# Reading a nanobody interface on a cyanobacterial hydrolase

The starting design is a 116-residue nanobody modelled against a HAD-superfamily hydrolase (subfamily IA, variant 1) from Cyanophyceae.

Target sequence: MTPSVIFLDAVGTLFGVRGTVGEIYGRFAAQAGVTVDAQRLNQAFIESFFAAPKAAFPGVVPPDLYKQELLWWKAVAARAFQDVGAFSAFTDFDAFFQILFDHFATPEPWFVYPEVPQVLQEWQQQGIRLGVVSNFDSRLHPVLAALELRDYFETVTSSTEVGAAKPESQVFLAALAKHQIAADGAWHIGDSWQDDYQGAEQAGLRGVWLNRSGKSPPGPTHTEISDLSRLALTPQ

Starting nanobody: QLQLVESGGGLVQAGGSLRLSCTASGSTHTMGWFRQGPGKEREFVAYIVVIYGIIYYADSVKGRFTISRDNAKNTLYLQMNSLKSEDTAVYYCAASTIRNLDEHVWGKGTRVTVSS

This is the structural model for those sequences.
């Protein structure tokens, strides 16, 4: 079985964070004169991130999008530093956060999973069109370019640019419309069972759960792979 | 204070082309083109997040207009092709700085008239 289009999630699927977000945030905070335990900061970041509404911003037009993305992440970060008791130690949190925000638009905090470049090239050689569908902000574009992944993808669809986040069908439908195909001609691969697998199935795409860590599936799962090289495709 | 100077507006026949320029007196974080037609609200046309090179277009101009930037000259360009009468407007350059992302600084505008 071979799709016309494969859509891929970004973080956890194509590339991951080097170390932890807490370690990166802690290193930049130390450069600003603020000392925080990296593990405590990472836990606080995770709690802040999942307590926040998903970054989607319905109704926000492009001239306002960058500001909304910056403010959203600044609030997540500010809450994390508040929860570890370090926020008041910053002389200028806005300036600190701008540096941190820009850092995540570079290749330095990211690594590309080892199988990814070869697998993407093989799928292209089979005539499969590729796109990215991610709960990510507009920095996804420069990040994919900096990691030398952008040229594999015909389209890049981010939740903040669409105004809807996975598992909502709207983000998948926006990606399908860019490729001018029906949902049953496309697969979506990602590492979140709920956002990627279940979201894709609910939108009419074939979901593929990428289970890099070997967790038990939260529910019935017809296609589960441990890395992208394990996906079984037959030539068209 | 950041200042923006537009140029390149004029009268053109439908189907024709124009190129607008906007030169900034200093560093910008974002830049873009907006337009205001007769009796209409100001609307977004094209926009760039300068440091990342991320470009957005309004649906009404996609495929006809192209934004580009000469970083050495601090100049933003808008190439307008296949012009239509509904493109008639005053075109404004807008930019934000790293110190004030909440507010745009605006140019005085340049008038584009598309005759049929």
């Amino acid at each position: 079985m071979t799709p016309s289009v494969i859509f891929l999630d970004a973080v956890g699927t194509l590339f991951g964070v080097r170390g932890t977000v807490g370690e990166i945030y802690g290193r930049f905070a130390a450069q600003a004169g603020v000392t925080v335990d990296a593990q405590r900061l990472n836990q606080a970041f995770i709690e802040s991130f999942f307590a926040a509404p998903k970054a989607a911003f319905p109704g926000v037009v492009p001239p306002d999008l960058y500001k909304q993305e910056l403010l959203w992440w600044k609030a997540v970060a500010a809450r994390a530093f508040q929860d570890v008791g370090a926020f008041s130690a910053f002389t200028d949190f806005d300036a600190f956060f701008q540096i941190l925000f820009d850092h995540f638009a570079t290749p330095e905090p990211w690594f590309v999973y080892p199988e990814v470049p070869q697998v993407l090239q093989e799928w292209q050689q089979q005539g499969i069109r590729l796109g990215v569908v991610s709960n990510f902000d507009s920095r996804l574009h420069p990040v994919l370019a900096a990691l030398e992944l952008r040229d594999y993808f015909e389209t890049v669809t981010s939740s903040t640019e669409v105004g809807a986040a996975k598992p909502e069908s709207q983000v998948f439908l926006a990606a399908l419309a860019k490729h001018q195909i029906a949902a049953d001609g496309a697969w979506h691969i990602g590492d979140s069972w709920q956002d990627d697998y279940q979201g894709a199935e609910q939108a009419g795409l074939r979901g593929v759960w990428l289970n890099r860590s070997g967790k038990s599936p939260p529910g019935p799962t017809h296609t589960e792979i441990s890395d992208l090289s394990r996906l079984a495709l037959t030539p068209q | 204070q950041l200042q923006l100077v537009e140029s390149g507006g004029g009268l053109v026949q439908a189907g024709g082309s124009l190129r607008l320029s906007c030169t900034a007196s200093g560093s910008t974080h974002t830049m873009g083109w907006f337009r205001q037609g007769p009796g209409k609200e100001r609307e977004f046309v094209a926009y760039i997040v300068v440091i990342y090179g991320i470009i957005y277009y309004a649906d009404s101009v996609k495929g006809r207009f192209t934004i580009s930037r000469d970083n050495a000259k601090n100049t933003l360009y808008l190439q307008m092709n296949s012009l239509k009468s509904e493109d008639t407007a005053v075109y404004y350059c807008a930019a934000s700085t790293i110190r004030n992302l909440d507010e745009h600084v605006w140019g005085k505008g340049t008038r584009v008239t598309v005759s049929s």

All structures and binding effects here are computed predictions, not experimental findings. Residues are numbered sequentially along each chain, without an antibody numbering scheme.

The nanobody sits on a largely helical surface. Its Phe34, Phe44 and Tyr47 gather around target Pro63, while its His29, Val49, Tyr52 and Leu101 meet target Tyr66. Binder Tyr52, Ile54 and Tyr56 reach across a neighbouring patch that includes target Ser138, Pro142 and Glu161. Each design below modifies the template, meaning the best design so far.

## 1. Isoleucine 51 to serine

Predicted affinity after changing isoleucine 51 to serine turns out far lower. Binder Ile51 only grazes target Asp102, yet the serine variant cannot be placed reliably on the target. So faint a contact does not explain the drop, and the template stays.

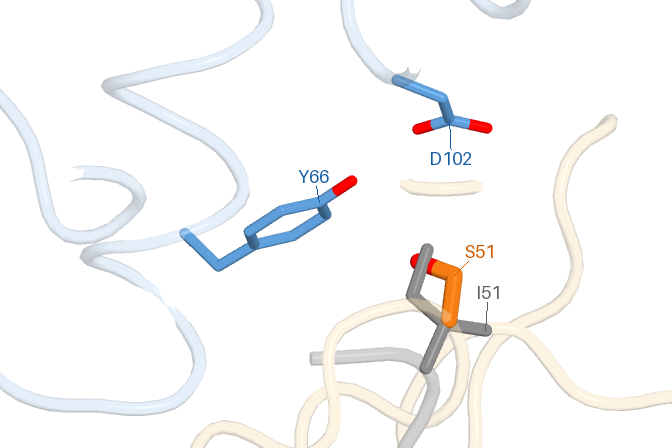
Isoleucine 51 to serine, with the old side chain gray, the new one orange, and target Tyr66 and Asp102 blue. Here and below, any dashes link polar atoms that lie close in one sampled model; the discussion ignores those that don't recur across predictions.

## 2. Isoleucine 54 to valine

Against the template, the isoleucine 54 to valine variant ranks about equally for predicted binding. Isoleucine rests against target Ser138 and Pro142, and the shorter valine against His141 and Pro142. One modest hydrophobic contact seems to replace another, and the substitution is not kept.

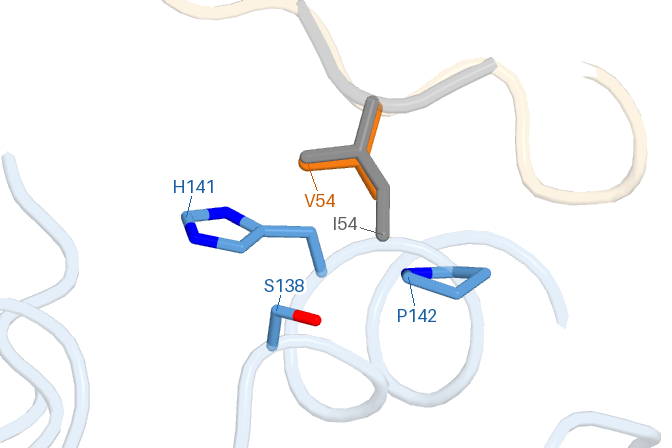
Isoleucine 54 to valine beside target Ser138, His141 and Pro142.

## 3. Histidine 29 to asparagine, valine 50 to isoleucine

With histidine 29 changed to asparagine and valine 50 to isoleucine, modelled affinity is essentially unaltered. Binder His29 lies against target Tyr66 and hydrogen-bonds to it, whereas asparagine hardly reaches it. Position 50 has no lasting target contact either way, and binder Tyr52 picks up target Phe101. The histidine's bond appears dispensable, but the template is unchanged.

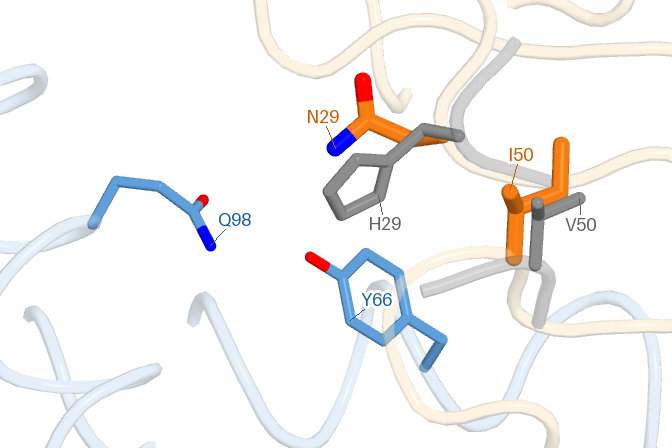
Histidine 29 to asparagine and valine 50 to isoleucine, with target Tyr66 and Gln98.

## 4. Histidine 29 to valine, serine 96 to arginine

Changing histidine 29 to valine and serine 96 to arginine gives far higher predicted affinity. Binder Val29 still touches target Tyr66, without the hydrogen bond. Where binder Ser96 has no stable partner on the target, the long, positive arginine forms a salt bridge with Asp64 and a hydrogen bond to the Pro63 backbone.

Elsewhere, binder Thr30 meets target Tyr66, binder Tyr52 meets target Phe101, and the binder's own Asp102 forms a salt bridge with target Lys67. The new charge pairs plausibly drive the gain, though neither substitution is tested alone. This becomes the template.

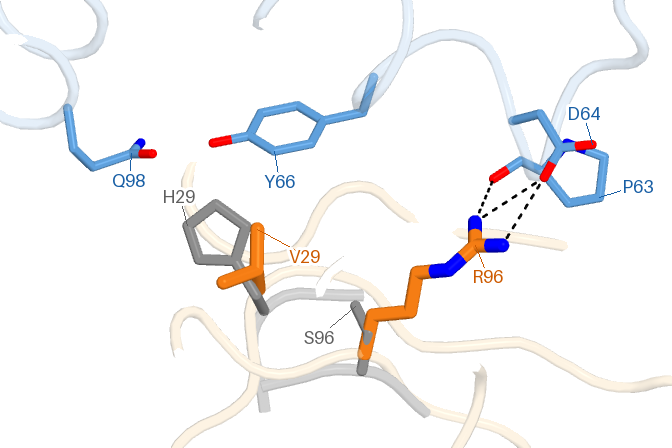
Histidine 29 to valine and serine 96 to arginine, with target Pro63, Asp64 and Tyr66.

## 5. Tyrosine 47 to threonine

Compared with the template, the tyrosine 47 to threonine variant ranks far lower for computed binding. Tyrosine lies against target Pro63, while threonine touches Pro62 instead, and binder Tyr52 loses target Phe101. Aromatic rings pair well with proline rings, a fit that little threonine probably cannot reproduce. Tyr47 stays.

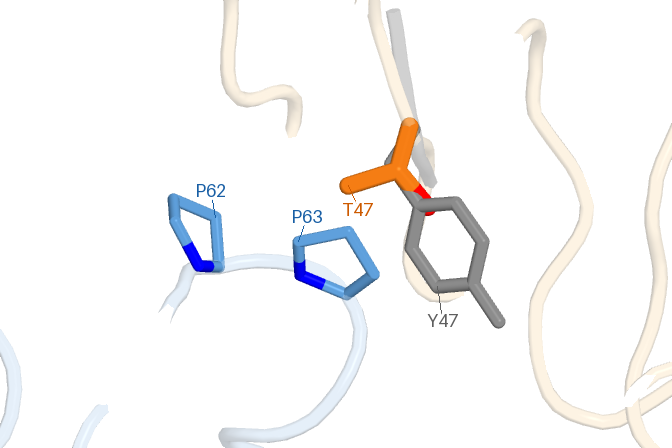
Tyrosine 47 to threonine beside target Pro62 and Pro63.

## 6. Valine 29 to alanine, isoleucine 54 to arginine

With valine 29 changed to alanine and isoleucine 54 to arginine, predicted affinity improves. Alanine all but lets go of target Tyr66. Arginine trades isoleucine's contacts with target Ser138 and Pro142 for a salt bridge to Glu161, and both lies against and hydrogen-bonds to His141.

Binder Ile51 now settles against target Asp102, while binder Tyr52 leaves target Phe101 and moves its hydrogen bond from target Asp102 to Ser138. A positive charge beside the glutamate may outweigh the lost packing. Both substitutions enter the template.

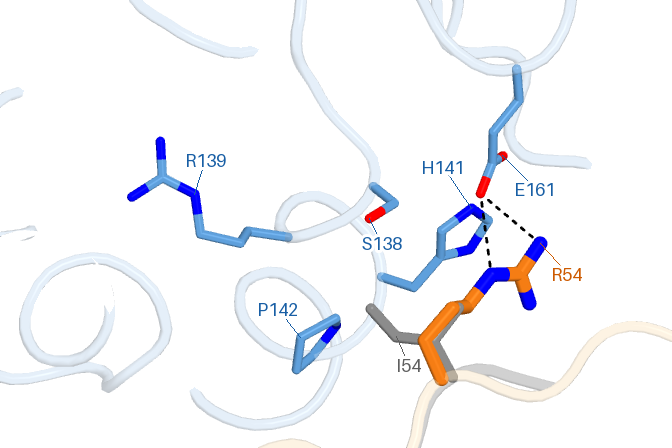
Isoleucine 54 to arginine among target Ser138, His141, Pro142 and Glu161.

## 7. Tyrosine 47 to glutamine, arginine 54 to leucine

Expected affinity after changing tyrosine 47 to glutamine and arginine 54 to leucine comes out far lower. Glutamine keeps contact with target Pro63 and even hydrogen-bonds to its backbone. Leucine touches target Ser138 and His141 but cannot make arginine's hydrogen bond or salt bridge, and binder Tyr52 switches its bond back to target Asp102. The lost ring, the lost charge or both could be responsible. Neither change is kept.

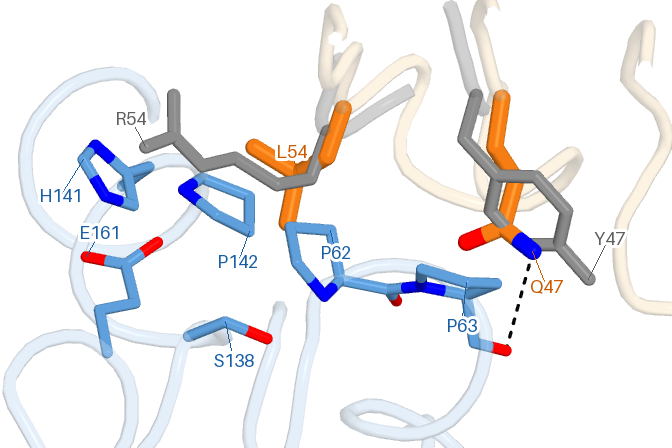
Tyrosine 47 to glutamine and arginine 54 to leucine, with target Pro63, His141 and Glu161.

## 8. Valine 49 to isoleucine, tyrosine 56 to proline

The design changing valine 49 to isoleucine and tyrosine 56 to proline ranks far below the template for predicted binding. In the template, binder Val49 touches target Tyr66, and binder Tyr56 spans target Pro62, Leu65 and Glu161, hydrogen-bonding to the last. The variant has no dependable modelled placement. Proline removes the aromatic ring and constrains the backbone, while isoleucine might crowd its neighbours. The template stands.

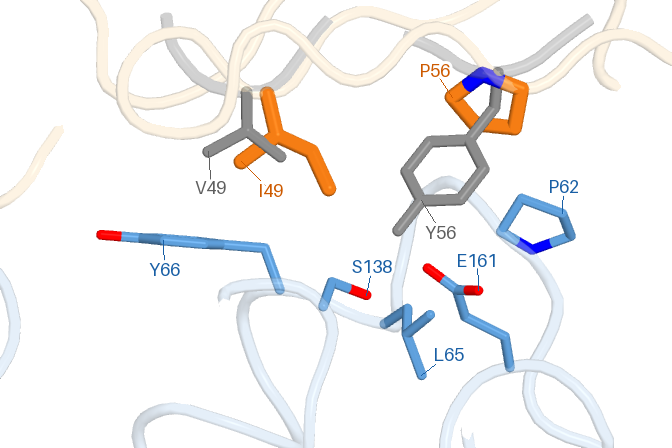
Valine 49 to isoleucine and tyrosine 56 to proline, with target Pro62, Leu65, Tyr66 and Glu161.

## 9. Tyrosine 52 to threonine, arginine 54 to leucine

With tyrosine 52 changed to threonine and arginine 54 to leucine, modelled affinity is severely compromised. Binder Tyr52 contacts target Tyr66, Ala105, Arg139 and Pro142 and hydrogen-bonds to Ser138, but threonine retains only Pro142. Leucine rests on target Ser138, His141 and Pro142 without arginine's polar links. Both losses may contribute, and the pair is dropped.

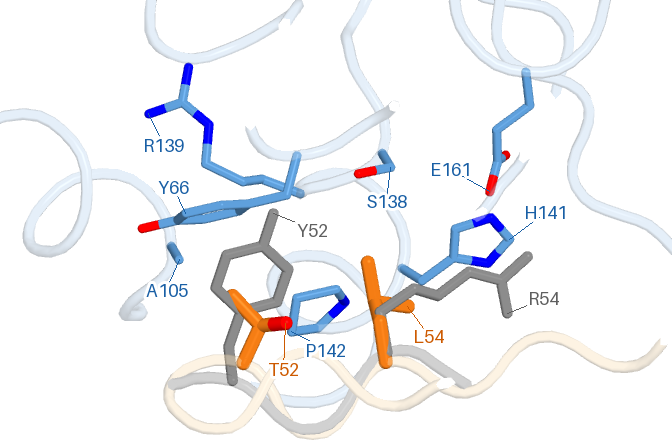
Tyrosine 52 to threonine and arginine 54 to leucine, with target Tyr66, His141, Pro142 and Glu161.

## 10. Tyrosine 47 to arginine

Predicted affinity following the substitution of tyrosine 47 to arginine turns out far lower. The ring that lies against target Pro63 is gone, and no convincing bound arrangement emerges. A flexible, charged side chain is presumably a poor partner for this proline, so Tyr47 remains.

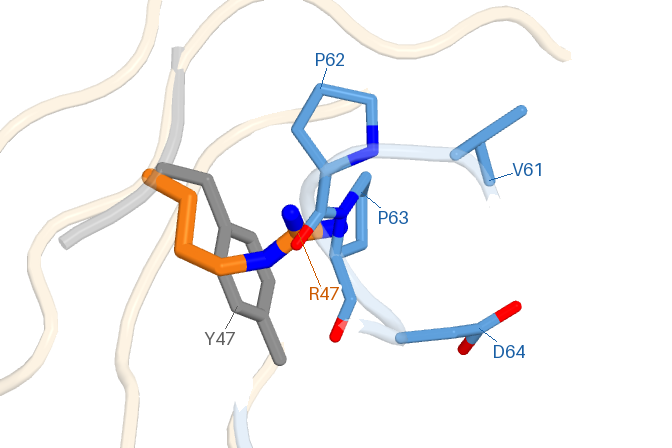
Tyrosine 47 to arginine, overlaid on the template's pose near target Pro62, Pro63 and Asp64.

## 11. Tyrosine 56 to aspartate, arginine 99 to serine

Against the template, changing tyrosine 56 to aspartate and arginine 99 to serine ranks far lower for computed binding. Aspartate keeps target Pro62 but loses Leu65 and Glu161, and binder Arg54 shifts from target His141 to Ser138. Binder Arg99 only brushes target Asp92, and serine makes no consistent contact. Lost packing and a negative charge near Glu161 are plausible causes, though the two substitutions are not separated. Neither is kept.

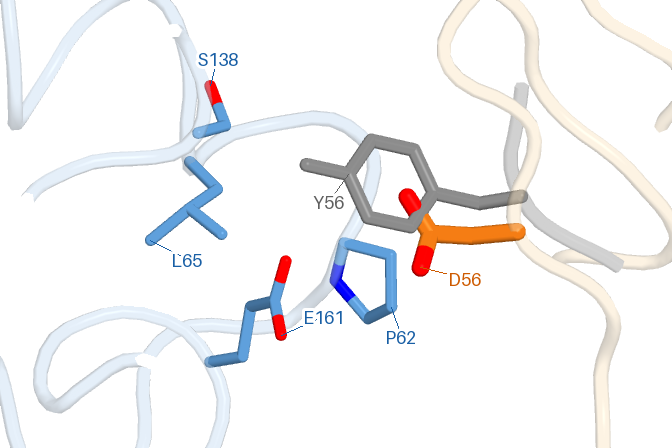
Tyrosine 56 to aspartate beside target Pro62, Leu65 and Glu161.

## 12. Arginine 96 to lysine, leucine 101 to phenylalanine

With arginine 96 changed to lysine and leucine 101 to phenylalanine, predicted affinity suffers badly. The template's Arg96 holds target Asp64 and the Pro63 backbone, and its Leu101 rests against target Tyr66 and Lys67. The variant's placement is too uncertain to assign contacts. Lysine keeps the charge but lacks arginine's broad hydrogen-bonding head, and phenylalanine may be too bulky. The template holds.

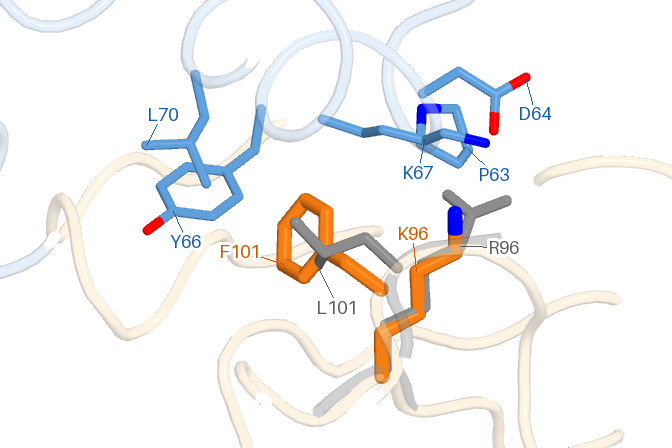
Arginine 96 to lysine and leucine 101 to phenylalanine, overlaid on the template's pose with target Pro63, Asp64, Tyr66 and Lys67.

## 13. Tyrosine 52 to lysine

Modelled affinity after changing tyrosine 52 to lysine is far lower. Lysine touches only target Ala105, giving up Tyr66, Arg139, Pro142 and the hydrogen bond to Ser138. A slender chain probably cannot fill the ring's space, and its charge may be unwelcome near Arg139. Tyr52 stays.

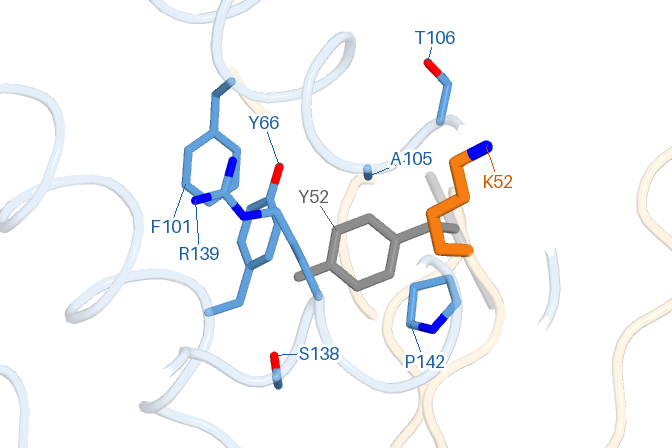
Tyrosine 52 to lysine among target Tyr66, Ala105, Ser138, Arg139 and Pro142.

## 14. Isoleucine 51 to serine

Compared with the current template, the isoleucine 51 to serine variant ranks higher for predicted binding and is kept. Isoleucine here presses against target Asp102, which serine only skims. Removing a greasy group from beside a carboxylate could help, but the same substitution does far worse in design 1. Its effect seems to depend on the intervening changes at binder positions 29, 54 and 96, and the contacts do not fully explain the reversal.

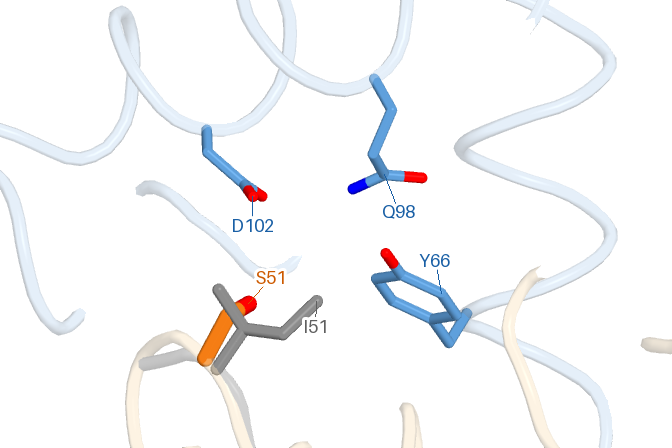
Isoleucine 51 to serine, with target Tyr66, Gln98 and Asp102.

## What this target wants

Design 14 is the best overall, with predicted binding far above the start. It carries histidine 29 to alanine, isoleucine 51 to serine, isoleucine 54 to arginine and serine 96 to arginine, and its interface is modelled with confidence.

Final nanobody: QLQLVESGGGLVQAGGSLRLSCTASGSTATMGWFRQGPGKEREFVAYIVVSYGRIYYADSVKGRFTISRDNAKNTLYLQMNSLKSEDTAVYYCAARTIRNLDEHVWGKGTRVTVSS

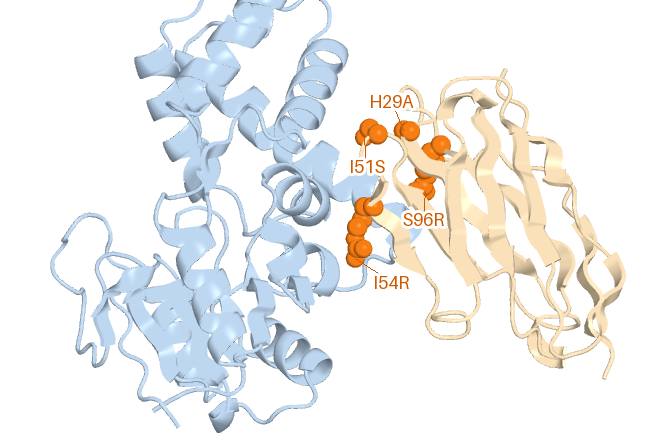
The final complex, with the target pale blue, the binder pale orange and side chains that differ from the start as orange spheres.

The predictions favor an aromatic core. Binder Tyr47 joins Phe34 and Phe44 around target Pro63, binder Tyr52 reaches from target Tyr66 to Pro142, and binder Tyr56 links target Pro62, Leu65 and Glu161. Single substitutions support the tyrosines at 47 and 52, while the case for 56 rests on paired changes. Binder Val49 and Leu101 supply aliphatic packing against target Tyr66.

Around that core, the favored designs match charges: binder Arg96 with target Asp64, binder Arg54 with target Glu161, and binder Asp102 with target Lys67. Binder position 29 accepts small side chains, and serine is favored at 51 only in the later setting.

The predictions argue against replacing the interface tyrosines with small or charged residues. They also disfavor every tested pair that removes Arg54 or Arg96, even when lysine preserves the charge at 96.